The starting design was an antibody Fv modelled against a DUF1651 domain-containing protein from an unclassified Synechococcus. Any effect on binding described here, like every structure, was predicted by computation rather than measured.

Target sequence: MPNWDHTTQEQPLQAGRDGWLVNGDEQLLVRFSNGQSTAHGRWVVLSTYRWVRPHPPEPQSQRRMLEHNAIEAWQNMQKVGWRRCRPPVR

Starting design: VH: QVQLQQSGPRLVRPSQTLSLTCAISGDSITAVQNRWSWIRQSPSRGLEWLGRTLAYLLNNNYYAVSVKSRITVNPDTSRNQFTLQLNSVTPEDTALYYCARVLVTPGGTRYLDYWGQGTLVTVSS VL: QSALTQPASVSGSPGQSITISCTGTSSVNLSNKPVSWYQQHPDKAPKVLLYDVSKRPSGVSSRFSGSKSGNTASLTISGLQAEDQADYHCSSFLRGGKWVFGGGTKLTVL

The predicted pose of the binder on its target:
């Protein structure tokens, strides 16, 4: 199961729409996933998990935001310690 | 300039809920580089971190084990503030309460760079 | 009990250098953790002096310096001044978002 390597496999159009970010210092994992479109535009769902190895990720919260806000959050979170990762198994 | 302004009652009766508010000016509560924390100080325990919120992830909070069953930290993004609720207080909860910002640098280091003015809360009959 | 151990008090005369230690306990090993230091004058909120062991935020005098050797971090104040009389707290950040503090050190300037 590959982690998405931002240098070789991730395309710009998927960043902030579908993918995973992990922050080891916070022990958190966030999944960005496509939500439904509405009259206001396309939404992205952010699903947050607490992840303390070796235990599987534990759901904490969800929020949604318009796609352009999700793309910005994806970029800005990586500037402050969040890293791209592969989907966790189990 | 960033300022954290605290408000709330200074006297609370045992078994009641302690509620404090921290209003933020000069910064946004949802900035991804920031964490928002409550810390208290007493002569017997010194400085004691109570919990934090990551307001940009909504309802993503982490609390100290010692108060985890009684504490709630709530961000209010529309008012740019966050609150502390501590339920079922006893005289051992008497302390000077501070809110503080945790700044996360681009390199991932972090420190408590702005503190509120402090609120001395006495829990007594 | 504090997760980090500091001396209860230290003293020095104006112009001297003093050092305040901060030692991890069995539950908190500082060898691989960041350390920050906070100064607190009476009736005031703490103010950060150092973070990540030795880095100074803008506006903090170069008289304050920090180091760490193994499980012990140190704050050194050179050229001691009367206004340095305060409480000093060390702190570290643990994974998950938890902060821990030392018991504090009262510095008296003689």

Residues are numbered sequentially along each chain, not by an antibody scheme. CDR-H2 lay along the target's strands, where heavy-chain Tyr56 and Leu58 made backbone hydrogen bonds to target Arg63 and Ser61, respectively. Heavy-chain Tyr56 also rested against target Met77 and hydrogen-bonded to target Trp82, while heavy-chain Leu57 and Asn60 covered a hydrophobic patch of target Val30, Trp82 and Leu28. From CDR-H1, heavy-chain Val32 and Gln33 met the end of a helix at target Asn76, Met77 and Val80.

The rest of the site was largely acidic. Heavy-chain Arg35, Arg52 and Arg110 all formed salt bridges with target Glu26. Beside them, light-chain Gly96 shared a backbone hydrogen bond with target Asp25, and light-chain Arg95 reached target Gly24 and Gln27.

## Heavy-chain L57W with light-chain G96R

The first mutant combined heavy-chain L57W with light-chain G96R and was predicted to be strongly deleterious. It could not be placed reliably on the target, so its contacts are unknown. Tryptophan may have been too large for the leucine's space against target Val30 and Trp82, or arginine may have disturbed the glycine's close approach to target Asp25. The starting design remained the current lead.

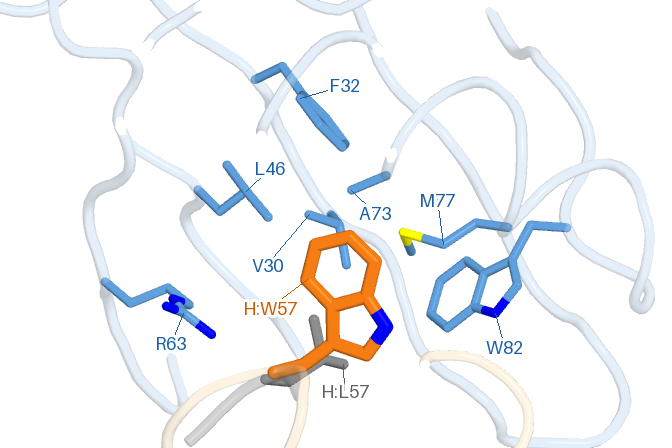
Heavy-chain L57W laid onto the earlier design's pose, with the old side chain gray, the new one orange and target residues, including Val30, Met77 and Trp82, blue. These views use one predicted model apiece and draw its polar contacts as dashes; the discussion ignores those that don't recur across predictions.

## Heavy-chain R110Y

With heavy-chain R110Y, the modelled interface improved. This CDR-H3 position gave up its salt bridge to target Glu26, but the tyrosine lay against target Asp25 and Glu26 and hydrogen-bonded to target Asn23 and Glu26. Heavy-chain Tyr62, in the framework, also gained contact with target Glu26, including a hydrogen bond to its backbone. With other arginines already serving that carboxylate, a ring covering the surface was probably worth more than additional charge. This mutant became the current lead.

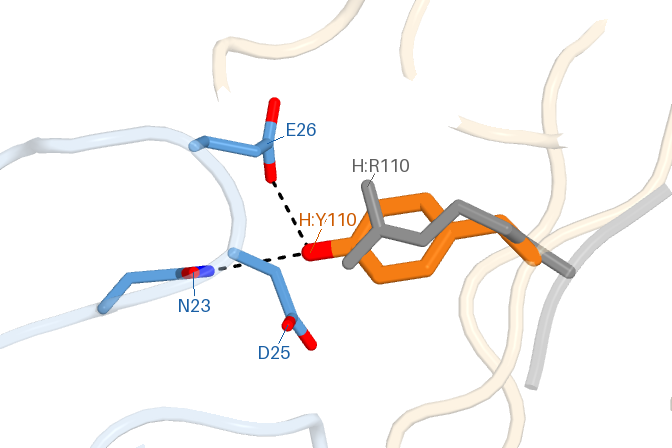
Heavy-chain R110Y beside target Asn23, Asp25 and Glu26.

## Heavy-chain L57F/P106G

The modelled interface deteriorated sharply with heavy-chain L57F/P106G, and neither substitution was kept. Phenylalanine retained the leucine's contacts with target Val30 and Trp82 and added target Thr48 and Met77. Its neighbours changed, however: heavy-chain Tyr56 exchanged packing against target Met77 for target Arg63, heavy-chain Leu58 came away from that arginine, and heavy-chain Tyr62 no longer leaned on target Glu26.

In CDR-H3, proline and glycine both only grazed target Lys79. A bulky ring displacing CDR-H2 is a plausible cause, although added flexibility from the glycine cannot be excluded.

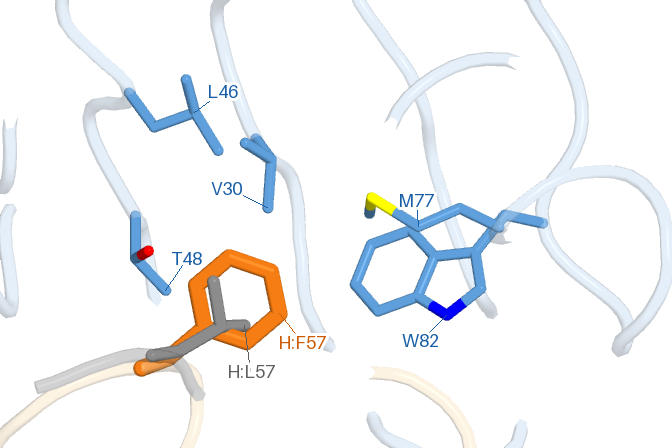
Heavy-chain L57F among target Val30, Leu46, Thr48, Met77 and Trp82.

## Heavy-chain Y56M

Heavy-chain Y56M was predicted to be beneficial and was carried forward alongside R110Y. Like the tyrosine, methionine made a backbone hydrogen bond to target Arg63 and sat against target Met77, so the contacts alone do not explain the gain. One possibility is that this largely hydrophobic spot suits a side chain with no polar hydroxyl to accommodate.

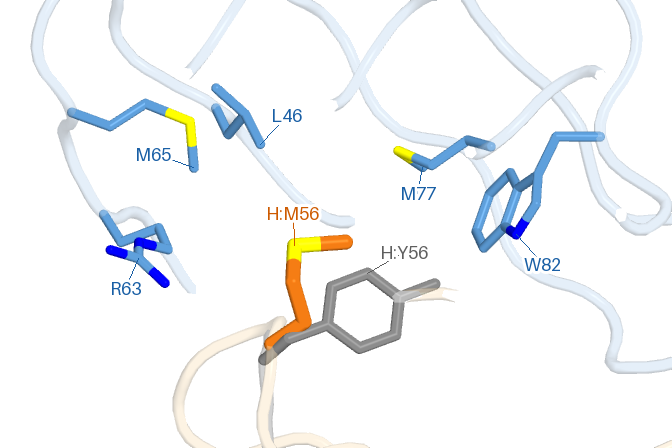
Heavy-chain Y56M with target Leu46, Arg63, Met65, Met77 and Trp82.

## Heavy-chain L54F/L112I

Heavy-chain L54F/L112I improved the modelled interface, and both substitutions entered the current lead. Neither made much direct contact. At CDR-H2 position 54, leucine had brushed target Leu28 and Trp82, and phenylalanine brushed only the latter. CDR-H3 position 112 had no consistent contact with the target before or after.

Elsewhere, heavy-chain Leu58 and Asn59 gained backbone hydrogen bonds to target Gln60, and heavy-chain Arg35 settled against target Glu26, while heavy-chain Leu57 lost its packing with target Trp82. This suggests an indirect effect on how the loops sat, which cannot be assigned to either substitution alone.

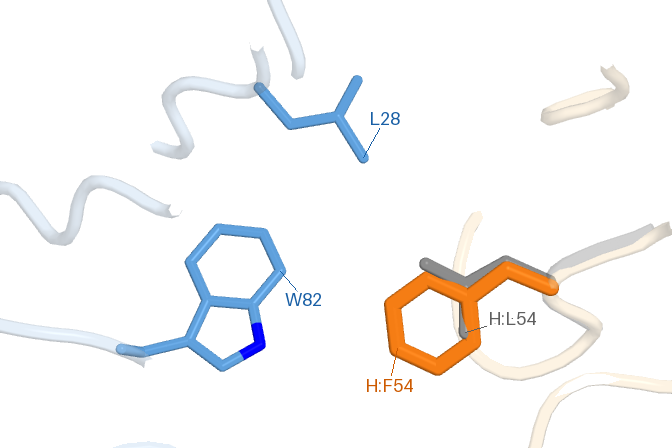
Heavy-chain L54F near target Leu28 and Trp82.

## Heavy-chain M56F

The prediction for heavy-chain M56F was neutral. Phenylalanine preserved the backbone hydrogen bond to target Arg63 and the contact with target Met77, and also reached target Leu46, Met65 and Ala73. Heavy-chain Phe54 gained packing against target Trp82. The wider contact brought no net advantage, so methionine stayed. Since phenylalanine matched methionine whereas tyrosine had trailed it, nonpolar character may matter more here than the presence of a ring.

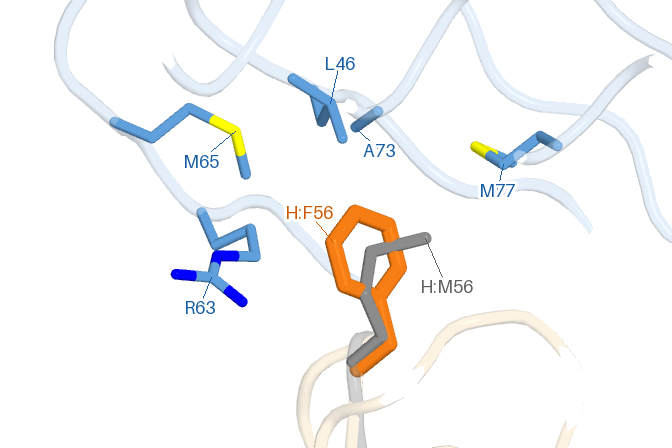
Heavy-chain M56F among target Leu46, Arg63, Met65, Ala73 and Met77.

## Heavy-chain Y110F with light-chain R95L

Pairing heavy-chain Y110F with light-chain R95L left the modelled interface about as good as before, and the current lead was retained. Without the hydroxyl, the heavy-chain ring lost its hydrogen bonds to target Asn23 and Glu26. It also left target Asp25 but still rested on Glu26. The light-chain leucine kept the arginine's contact with target Gln27 and added Asp25. The ring may therefore supply most of the tyrosine's value, unless the leucine compensated for a loss.

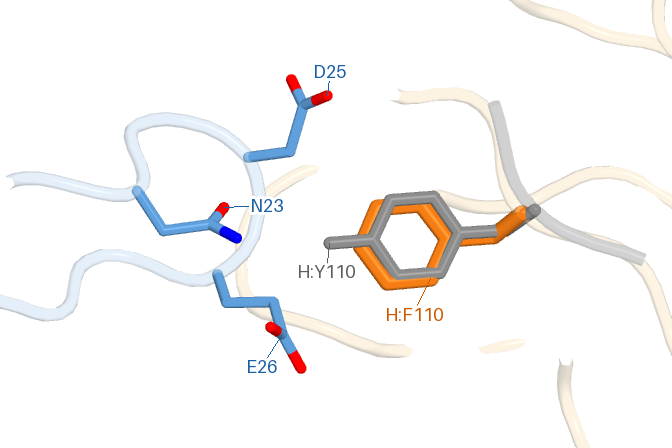
Heavy-chain Y110F beside target Asn23, Asp25 and Glu26.

## Heavy-chain R52Y with light-chain L94Q

Heavy-chain R52Y with light-chain L94Q was predicted to be neutral and was not adopted. Tyrosine replaced the salt bridge to target Glu26 with a hydrogen bond and packing against the same residue. Light-chain position 94 stayed at the fringe of target Asp25. Light-chain Gly97 gained a backbone hydrogen bond with that aspartate, while heavy-chain Leu58 lost its bond to target Gln60 and light-chain Arg95 left target Gln27. These gains and losses may have roughly cancelled.

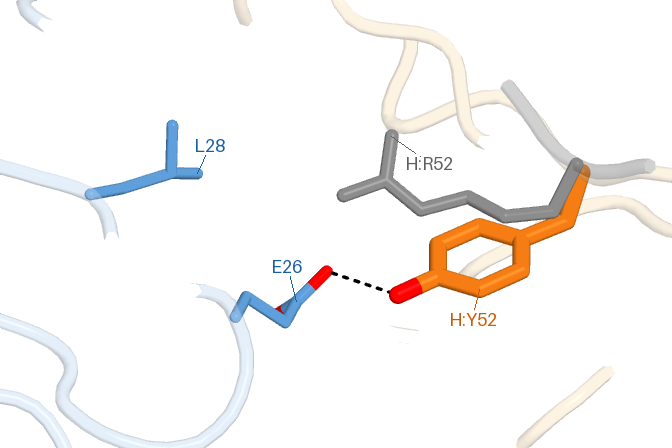
Heavy-chain R52Y with target Glu26 and Leu28.

## Light-chain R95H

Light-chain R95H made no appreciable difference to the prediction, and arginine was kept. The arginine had lain against target Gln27, whereas the shorter histidine only skimmed target Asp25 and Gln27. That CDR-L3 contact therefore seemed to contribute little.

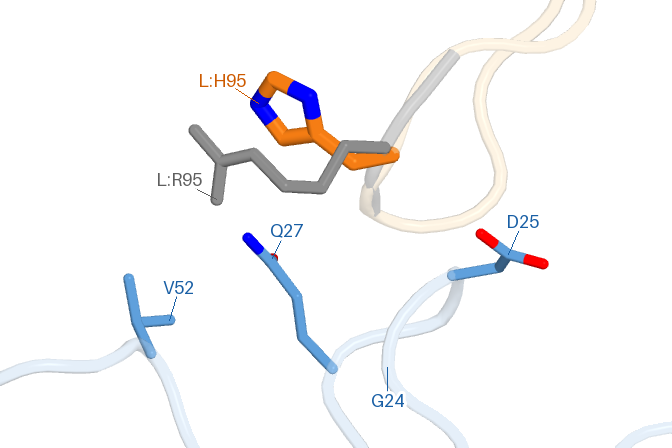
Light-chain R95H near target Gly24, Asp25, Gln27 and Val52.

## Heavy-chain M56D/L58T

Heavy-chain M56D/L58T was predicted to be severely deleterious and was set aside. No dependable placement on the target emerged. In the current lead, the methionine met target Met77 and Arg63, and the leucine made backbone hydrogen bonds to target Gln60 and Ser61. Aspartate would bring a charge into hydrophobic surroundings, where shedding its water is costly, and the beta-branched threonine might distort the backbone pairing. Either or both could have been responsible.

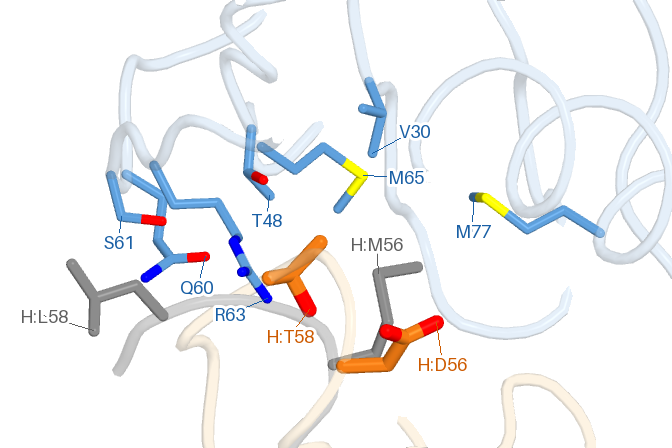
Heavy-chain M56D/L58T laid onto the earlier design's pose, with target residues including Gln60, Ser61, Arg63 and Met77.

## Heavy-chain N61D

The computed effect of heavy-chain N61D was neutral, leaving the current lead unchanged. The CDR-H2 asparagine had been in marginal contact with target Arg50, and the aspartate made a backbone hydrogen bond to it. No salt bridge appeared despite the complementary charge, which may be why nothing was gained.

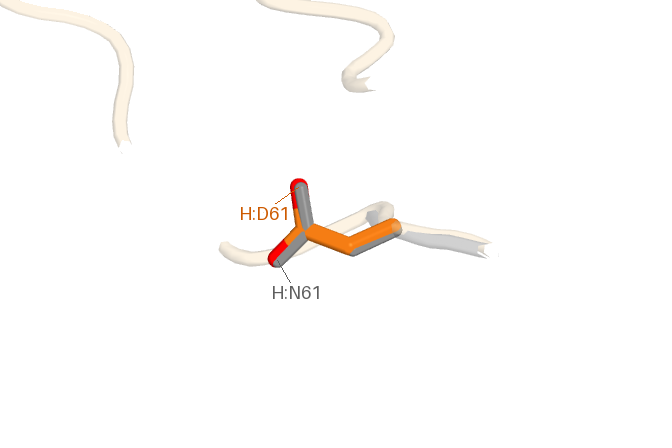
Heavy-chain N61D, with no target residue close enough to be drawn.

## Light-chain F93R

With light-chain F93R, the modelled interface neither improved nor deteriorated. Phenylalanine had scarcely reached target Asp25 and Glu26. Arginine formed a salt bridge with the aspartate, while light-chain Arg95 lost its contact with target Gln27. Salt bridges often repay little more than the cost of taking their charges out of water, and that may apply here. The substitution was not carried forward.

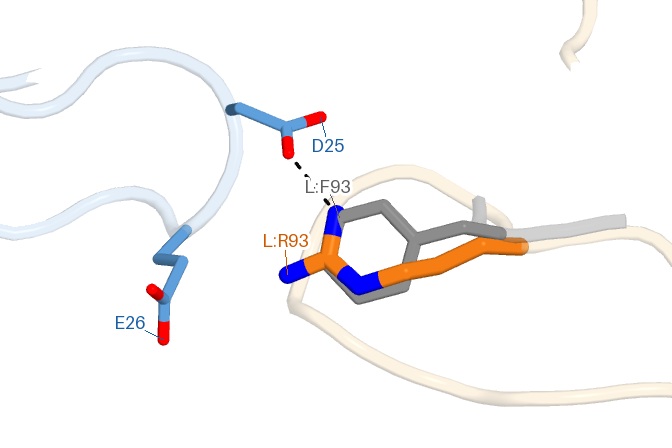
Light-chain F93R beside target Asp25 and Glu26.

## Heavy-chain P106Q

Heavy-chain P106Q was predicted to be neutral, so proline stayed. Both residues made only glancing contact with target Lys79 and Val80. CDR-H3 apparently did not need proline's rigidity here, which points towards L57F as the problem in heavy-chain L57F/P106G, though glycine itself was never tried alone.

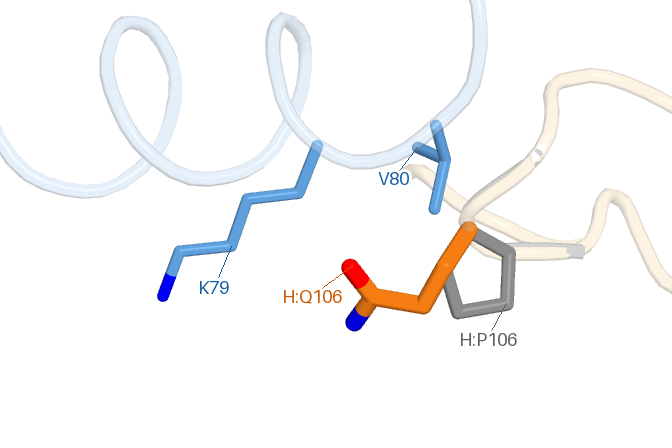
Heavy-chain P106Q near target Lys79 and Val80.

## Heavy-chain R35L/L58H

In the heavy-chain R35L/L58H mutant, the modelled interface deteriorated greatly, and the current lead stood. Leucine in CDR-H1 lost the arginine's salt bridge and close packing with target Glu26, hardly reaching it at all. Histidine in CDR-H2 kept the backbone hydrogen bond to target Ser61 and pressed against that residue, but lost the bond to target Gln60. Heavy-chain Asn60 also came away from target Leu28. Both the acidic patch and the strand contacts were disturbed, so the lost charge is a likely contributor but not an isolated cause.

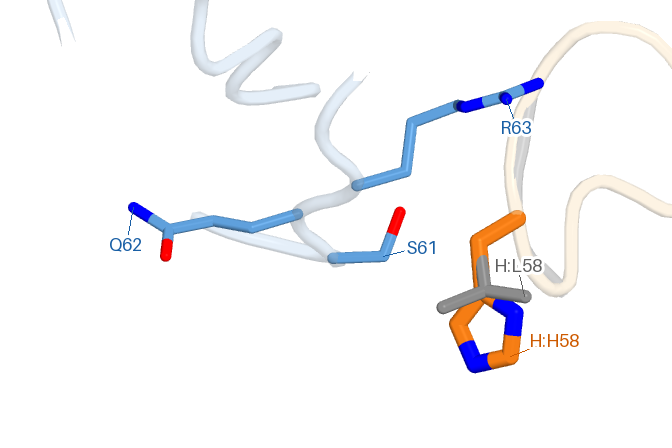
Heavy-chain L58H alongside target Ser61, Gln62 and Arg63.

## Heavy-chain P106W with light-chain R95N

Together, heavy-chain P106W and light-chain R95N were predicted to be neutral, and neither was retained. Tryptophan rested against target Lys79, which proline had only grazed, while asparagine gave up the arginine's packing with target Gln27. The effects may have offset each other, but the neutral single substitutions at both positions suggest that these edge sites were simply tolerant.

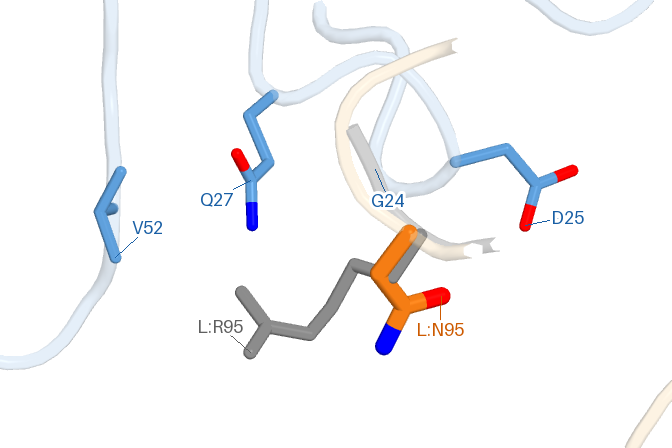
Light-chain R95N near target Gly24, Asp25, Gln27 and Val52.

## The final design

The best design overall carried heavy-chain L54F/Y56M/R110Y/L112I with an unchanged light chain. It was predicted to be far better than the start, and its interface was modelled with confidence.

Final design: VH: QVQLQQSGPRLVRPSQTLSLTCAISGDSITAVQNRWSWIRQSPSRGLEWLGRTFAMLLNNNYYAVSVKSRITVNPDTSRNQFTLQLNSVTPEDTALYYCARVLVTPGGTYYIDYWGQGTLVTVSS VL: QSALTQPASVSGSPGQSITISCTGTSSVNLSNKPVSWYQQHPDKAPKVLLYDVSKRPSGVSSRFSGSKSGNTASLTISGLQAEDQADYHCSSFLRGGKWVFGGGTKLTVL

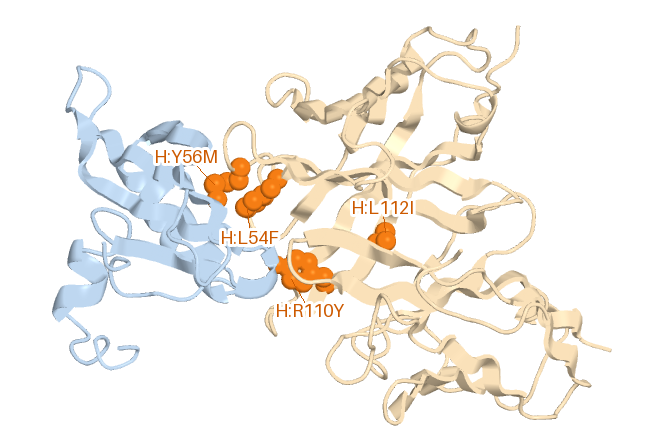
The whole final complex, with the target pale blue, the binder pale orange and the side chains that differ from the start as orange spheres.

## What this target wants from a binder

The predictions favor a CDR-H2 held along the target's strand by backbone hydrogen bonds, from heavy-chain positions 56, 58 and 59 to target Arg63, Ser61 and Gln60. They favor a nonpolar methionine or phenylalanine at heavy-chain 56, against target Met77, and keeping leucine at 57, against target Val30, and at 58. Heavy-chain Phe54 and Ile112, tested only as a pair, appear to help indirectly.

Around target Asp25 and Glu26, they favor a mix of charge and aromatic packing: a retained heavy-chain Arg35, a ring at heavy-chain 110, and arginine or tyrosine at heavy-chain 52, with light-chain Gly96 supplying a backbone hydrogen bond. Light-chain 95 and heavy-chain 106 accepted varied side chains, and extra contacts at the rim brought no predicted gain.

The changes to avoid are large aromatics at heavy-chain 57, a negative charge at heavy-chain 56, and replacement of heavy-chain Arg35, heavy-chain Leu58 or light-chain Gly96, with glycine at heavy-chain 106 also in doubt. Each of these cautions comes from a double mutant, so the individual contributions remain inferred.